# Fitting a minibinder to a SnoaL-like domain

The target, a SnoaL-like domain-containing protein from Pseudomonadota, presents a chemically mixed site. Phenylalanines and other nonpolar side chains lie among charged groups, polar groups and glycine-bearing loops. A binder must cover the greasy surface without leaving polar atoms stranded. All structures here are modeled, and every statement about binding is a prediction, not a measurement.

Target sequence: MPANGDVAELLQLSEESNAALLRGDADRYFALAPLADDFTLMSPFGGKPSRAKQVAEARQSLRQFFKDGTLSVELVQAYSAKDLVVLALIEWVRCAVGGLPAQDWQLRVTLVYRREHFAWRLAHRHADALGPGITLEHAAAIARGEYA

Starting sequence of the 63-residue binder: HKELTPEEELAQLREEFEVYKDQLKEHGVDVELLRAIVNDATPNEANILSSFFEAILRYLGII

The binder meets the site mainly through helices 2 and 3 and the loop preceding helix 2. Each mutant is built from and compared with the reference, meaning the best design so far. Residues belong to the binder unless assigned to the target.

## Leu33 to Phe

Here Leu33 to Phe lowers predicted binding. In helix 2, the leucine rests against target Gln64 and Lys67. The mutant has no reliable modeled pose, so a poor fit for the larger ring is only an inference.

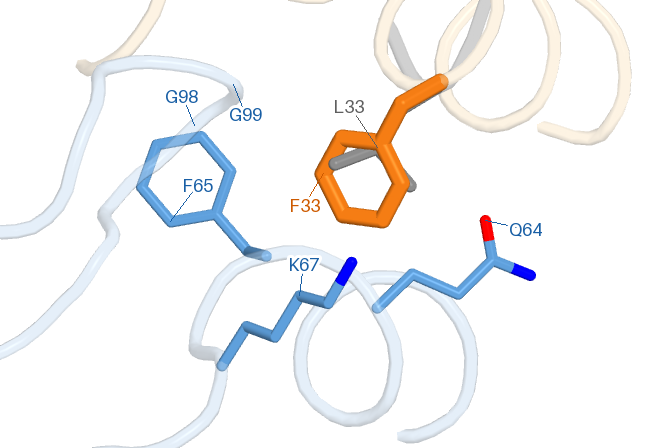
Leu33 to Phe near target Gln64, Phe65 and Lys67, with the old side chain gray, the new one orange and target residues blue. Throughout, dashed lines are the polar contacts of just the one model drawn; the text follows the consensus of the predictions, so the two can differ.

## Ile48 to Leu

The model suggests that Ile48 to Leu leaves affinity higher than before, and this mutant becomes the reference. In helix 3, isoleucine lies against target Ser50, Gln54 and Val55, whereas leucine only grazes target Leu41, Ser50 and Ala58. Glu45 also loses contact with target Glu57, and Asn47 its hydrogen bond to target Ser50. These contacts do not explain the gain, although leucine generally suits helices better.

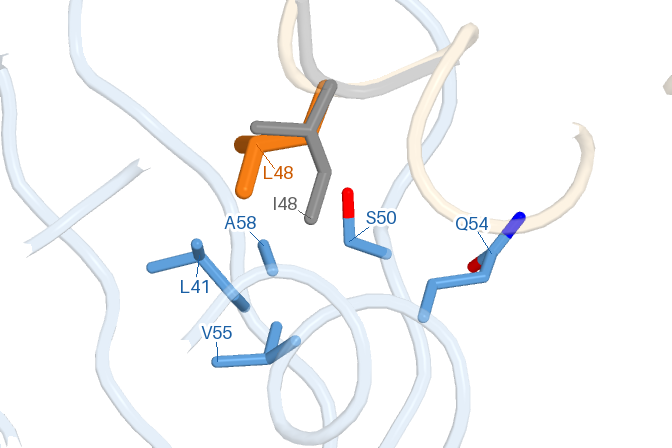
Ile48 to Leu among target Leu41, Ser50, Gln54, Val55 and Ala58.

## Asn47 to His and Leu49 to His

Computation places Asn47 to His with Leu49 to His far below the reference. His47 hydrogen-bonds to the backbone of target Lys48, which asparagine merely brushed, and His49 replaces packing against target Ser61 with a hydrogen bond. Meanwhile, Ile56 loses target Phe65 and Tyr59 stops packing against target Gln103. The new bonds may not repay the disturbed fit along helix 3.

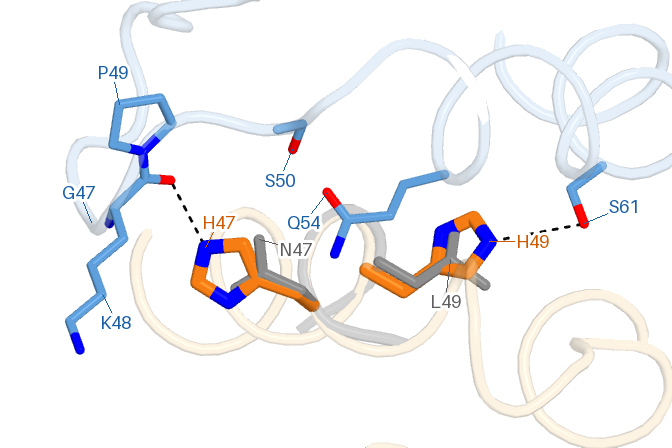
Asn47 to His and Leu49 to His near target Lys48 and Ser61.

## Leu33 to Lys

Leu33 to Lys sharply lowers predicted binding. The leucine lies against target Gln64, while the mutant cannot be placed with confidence. Charge may be unwelcome here, particularly with target Lys67 nearby.

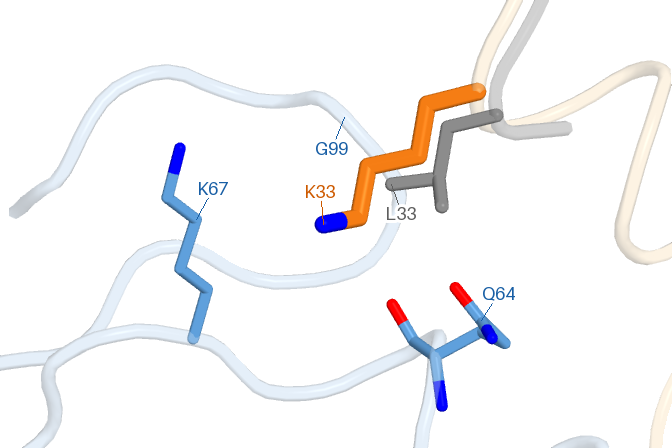
Leu33 to Lys near target Gln64 and Lys67.

## Asn44 to Asp, Phe52 to Gly and Tyr59 to Arg

Together, Asn44 to Asp, Phe52 to Gly and Tyr59 to Arg leave modeled affinity lower than before. Asp44 forms a salt bridge with target Lys53, but puts negative charge beside target Glu57, formerly a hydrogen-bond partner. Gly52 gives up the ring that lay against target Phe45 and Phe65. Arg59 keeps the hydrogen bond to target Gln103 but loses packing there and against target Leu100. Any of these helix 3 mutations could contribute.

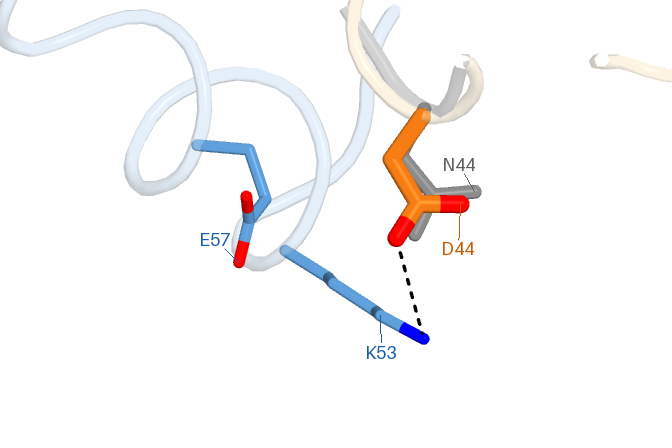
Asn44 to Asp near target Lys53 and Glu57.

## Glu3 to Gln, Ala36 to Tyr and Glu45 to Val

The mutant combining Glu3 to Gln, Ala36 to Tyr and Glu45 to Val falls below the reference in predicted binding. Near the amino terminus, Gln3 loses a salt bridge with target Lys48. Tyr36 turns a glancing contact with target Gln64 into packing. Val45 lies against target Glu57 and Ala58 but cannot hydrogen-bond to target Ser61 as glutamate did. The lost polar interactions may outweigh the added packing.

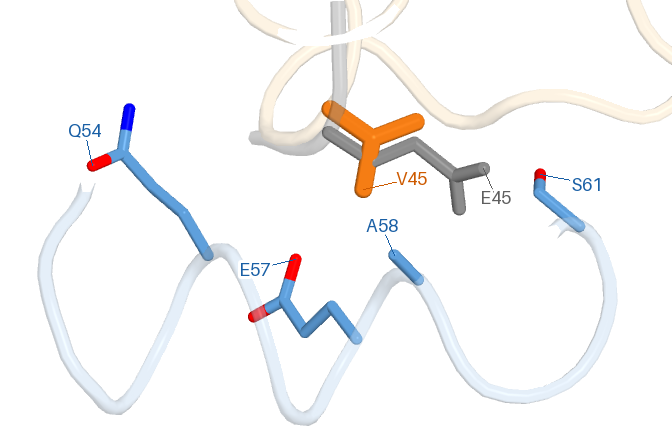
Glu45 to Val near target Glu57, Ala58 and Ser61.

## Asn44 to Thr, Asn47 to Gln and Ile56 to Val

Here Asn44 to Thr, Asn47 to Gln and Ile56 to Val raise predicted binding, and all three enter the reference. Thr44 preserves the hydrogen bond to target Glu57 and adds packing against target Lys53 and Gln54. The longer Gln47 settles against target Lys48. Val56 retains target Gly98 and Leu100 but loses target Phe65.

Elsewhere, Glu45 regains target Glu57, Leu48 meets target Val55, and Tyr59 reaches target Trp105. Helix 3 seems better seated, though no single mutation can take the credit.

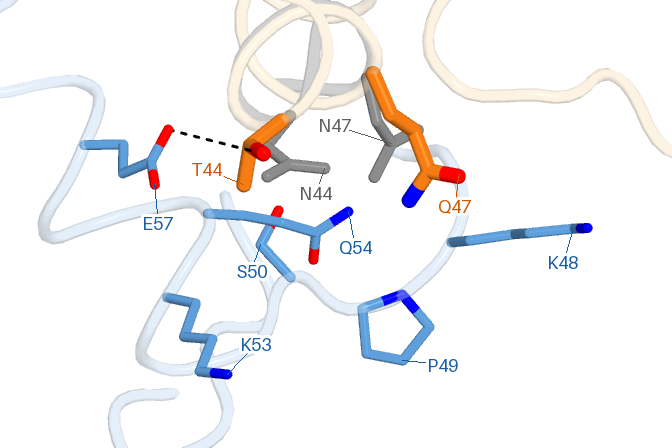
Asn44 to Thr and Asn47 to Gln near target Lys48, Lys53, Gln54 and Glu57.

## His27 to Lys, Ser51 to Asn and Tyr59 to Arg

The model suggests that His27 to Lys, Ser51 to Asn and Tyr59 to Arg leave affinity about where it was, so the reference stands. Position 27, in helix 1, makes no lasting target contact either way. Where serine only skimmed the target, Asn51 meets target Gly47 and hydrogen-bonds to the backbone of target Lys48. Arg59 keeps target Leu100 and the bond to target Gln103, but loses target Trp105. Tyrosine is apparently replaceable in this combination.

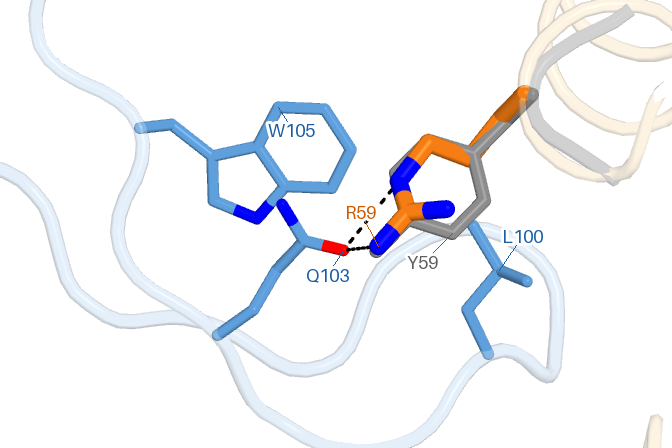
Tyr59 to Arg near target Leu100, Gln103 and Trp105.

## Phe52 to Gly

On its own, Phe52 to Gly ranks below the reference in computed binding. The ring nestles against target Phe45 and Phe65, which glycine scarcely reaches. Removing it probably uncovers this aromatic patch, and glycine may also loosen helix 3.

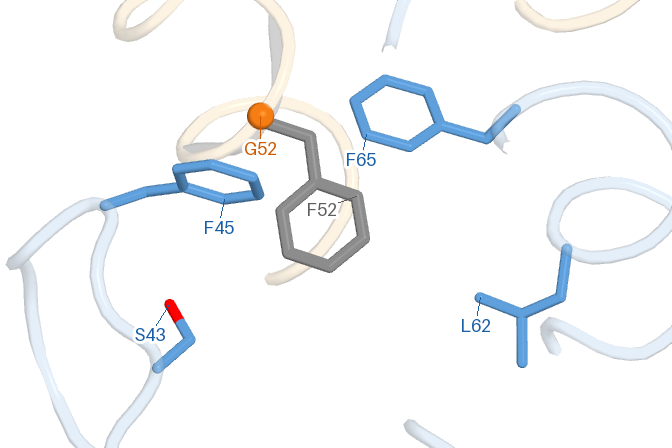
Phe52 to Gly near target Phe45 and Phe65.

## Thr44 to Val, Glu45 to Gln and Leu48 to Phe

Thr44 to Val, Glu45 to Gln and Leu48 to Phe together lower predicted binding greatly. Val44 keeps threonine's packing but lacks the hydroxyl that bonded to target Glu57, and Thr42 loses its bond to that residue too. Gln45 bonds to the backbone of target Glu57 instead of to target Ser61. Phe48 extends beyond target Val55 to target Leu41, Ala58 and Leu62. The broader nonpolar contact may not compensate for depriving the target's carboxylate of partners.

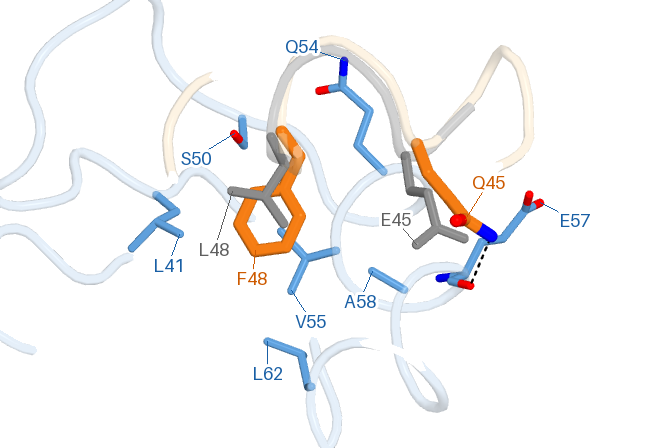
Leu48 to Phe and Glu45 to Gln near target Leu41, Val55, Glu57, Ala58 and Leu62.

## Ala55 to Val and Tyr59 to Phe

Ala55 to Val with Tyr59 to Phe leaves modeled affinity much lower than before. In the reference, Ala55 sits against target Phe45 and Tyr59 hydrogen-bonds to target Gln103. The mutant yields no dependable pose. Valine may crowd the target's ring, and phenylalanine lacks tyrosine's hydroxyl, but these effects cannot be separated.

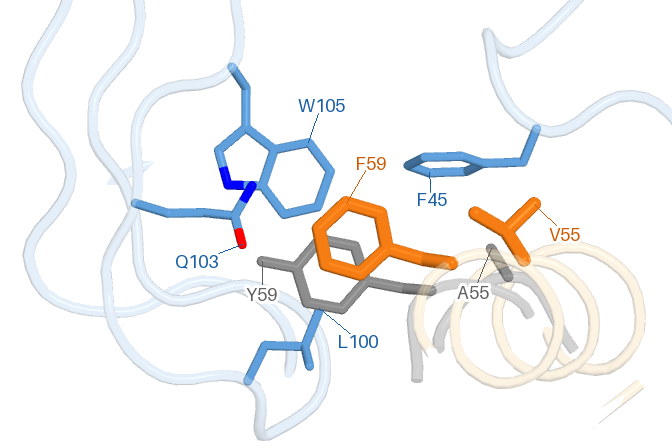
Tyr59 to Phe and Ala55 to Val near target Phe45, Leu100, Gln103 and Trp105.

## Val29 to Ala, Glu45 to Asp and Tyr59 to Trp

The prediction puts Val29 to Ala, Glu45 to Asp and Tyr59 to Trp far below the reference. The mutant's placement is uncertain, so its contacts offer no explanation. In principle, alanine trims the loop's contact with target Gly99, aspartate may fall short of target Ser61, and tryptophan may not fit where tyrosine meets target Leu100, Gln103 and Trp105.

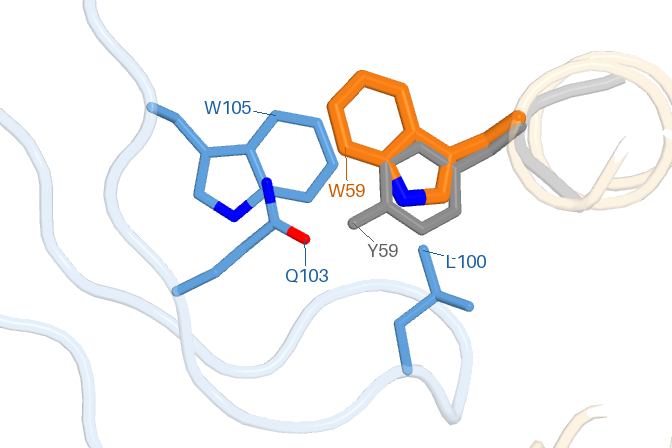
Tyr59 to Trp near target Leu100, Gln103 and Trp105.

## Leu33 to Ile and Ala36 to Asn

Here Leu33 to Ile with Ala36 to Asn raises predicted binding, and both are carried forward. Ile33 rests against target Gln64 as leucine did, and Asn36, like alanine, only brushes it. The contacts do not account for the gain, which could come from either helix 2 mutation.

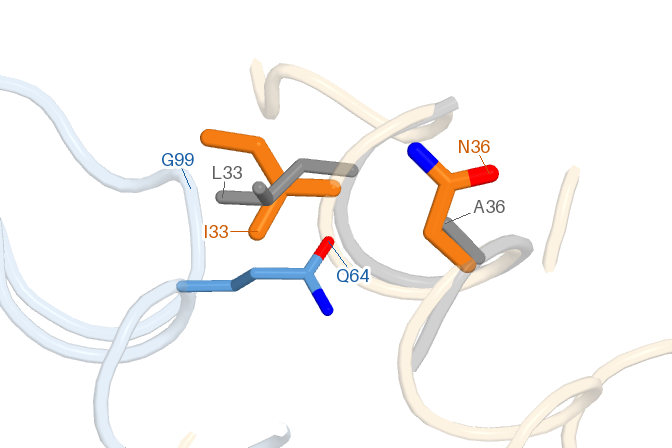
Leu33 to Ile and Ala36 to Asn near target Gln64 and Gly99.

## Ser51 to Asn

The model suggests that Ser51 to Asn leaves affinity essentially unchanged, and it is not adopted. Serine grazes target Phe45 and Gly46, whereas asparagine contacts target Gly47 and bonds to the backbone of target Lys48. Such a bond may merely replace one made with water.

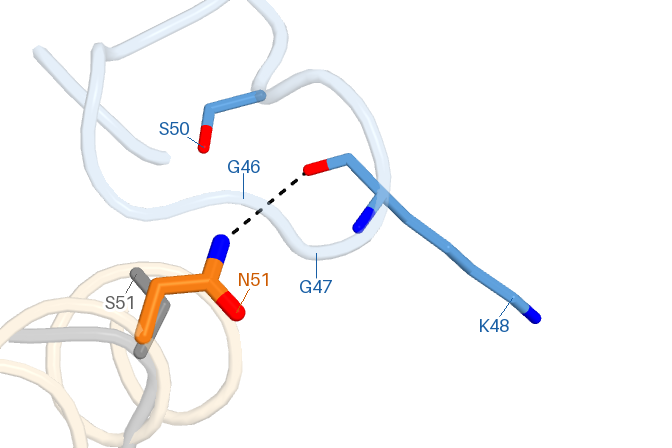
Ser51 to Asn near target Gly46, Gly47 and Lys48.

## Phe52 to Gly, with Ile33 and Asn36 present

In this background, Phe52 to Gly lands far below the reference in predicted binding. Packing against target Phe45 and Phe65 again dwindles, and Val56, which touches target Phe65 in this reference, shifts from it to target Gly98. Gln47 gains a bond to the backbone of target Lys48, apparently poor compensation for the missing ring.

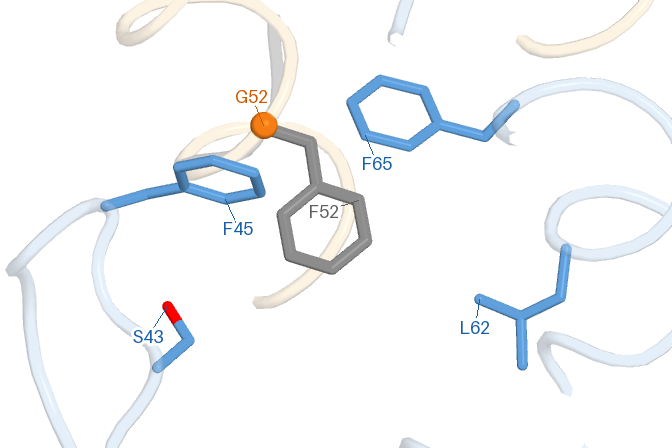
Phe52 to Gly near target Phe45, Leu62 and Phe65.

## Ser51 to Asn and Leu57 to Ala

Ser51 to Asn with Leu57 to Ala lowers predicted binding. Asn51 makes the same contacts as when it was neutral alone, which implicates Ala57. Neither leucine nor alanine at 57 steadily touches the target, yet neighboring Val56 loses target Phe65. Leu57 may therefore help hold helix 3 in position.

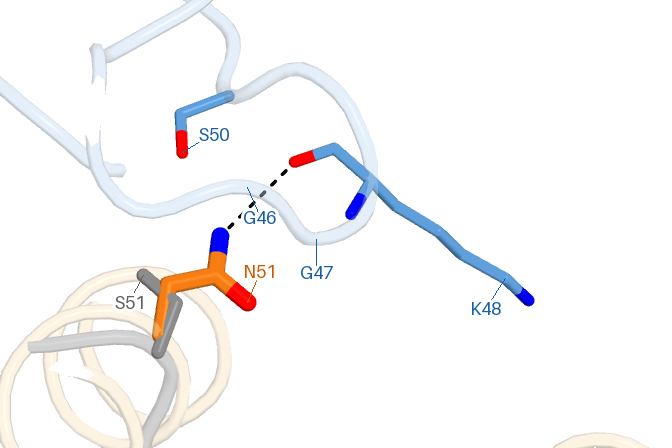
Ser51 to Asn near target Gly47, Lys48 and Ser50.

## Leu48 to Glu

Leu48 to Glu leaves modeled affinity far lower than before. Leucine lies against target Val55, while the mutant has no trustworthy pose. A carboxylate would probably be costly to bury in these largely nonpolar surroundings.

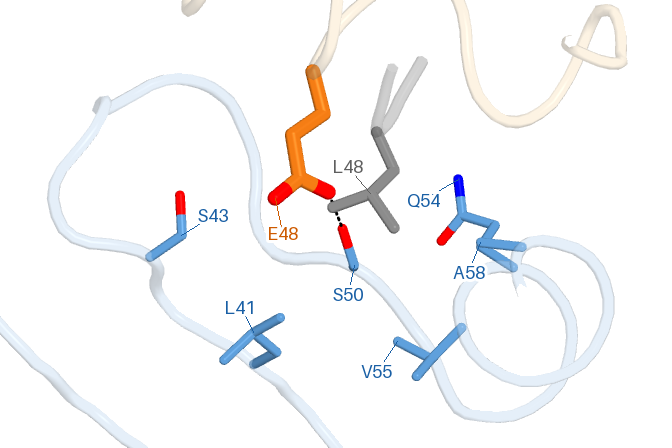
Leu48 to Glu near target Leu41, Val55 and Ala58.

## Gln12 to Arg

Computation places Gln12 to Arg about level with the reference, which is retained. Neither side chain makes steady contact with the target from helix 1, consistent with the small effect.

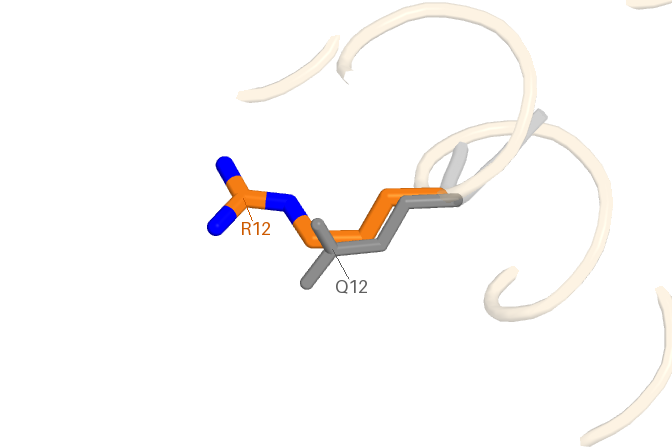
Gln12 to Arg, with no target residue close enough to be drawn.

## His27 to Lys, Phe52 to Gly and Tyr59 to Arg

Here His27 to Lys, Phe52 to Gly and Tyr59 to Arg lower predicted binding. Lys27 has no steady target contact, Gly52 hardly reaches target Phe45 and Phe65, and Arg59 loses target Trp105 while still bonding to target Gln103. Gln47 gains a backbone hydrogen bond, but Glu45 loses target Glu57 and Val56 loses target Phe65. Gly52 is the likely cause, although the drop is smaller than with that mutation alone on this reference.

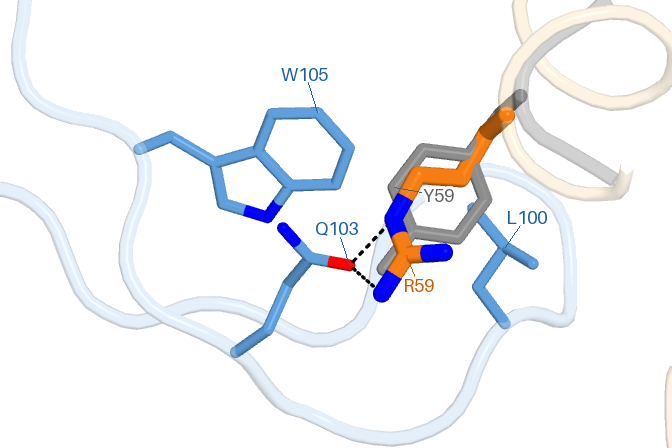
Tyr59 to Arg near target Leu100, Gln103 and Trp105.

## The resulting design

The best design carries Leu33 to Ile, Ala36 to Asn, Asn44 to Thr, Asn47 to Gln, Ile48 to Leu and Ile56 to Val. Its predicted binding is far better than that of the start, and its interface is modeled with confidence.

Final sequence: HKELTPEEELAQLREEFEVYKDQLKEHGVDVEILRNIVNDATPTEAQLLSSFFEAVLRYLGII

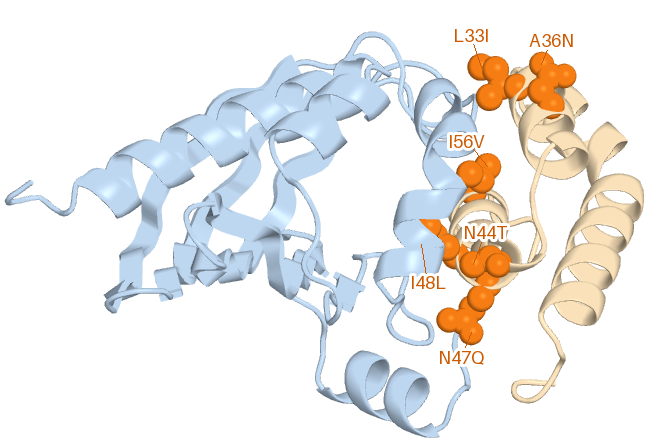
The final complex, with the target pale blue, the binder pale orange and side chains that differ from the start as orange spheres.

## What this target wants from a binder

The predictions favor a nonpolar center along helix 3. Phe52 covers target Phe45 and Phe65, supported by Ala55 and Val56, while Leu48 meets target Val55. On helix 2, medium aliphatic side chains at 33 and 37 lie against target Gln64. The preceding loop meets target Gly99 through Val29 and a backbone hydrogen bond from Asp30.

Around this center, the predictions favor side chains that both pack and hydrogen-bond: Thr44 with target Glu57, Glu45 with target Ala58 and Ser61, and Tyr59 with target Leu100, Gln103 and Trp105. Arginine can stand in at 59 in one combination. These preferences are less certain because the mutations came in groups.

The clearest things to avoid are glycine at 52, glutamate at 48, and lysine or phenylalanine at 33. Shortening Leu57 also appears costly, even without direct contact. An extra hydrogen bond from position 51 brings no predicted gain, so new polar contacts are best sought while keeping the nonpolar center intact.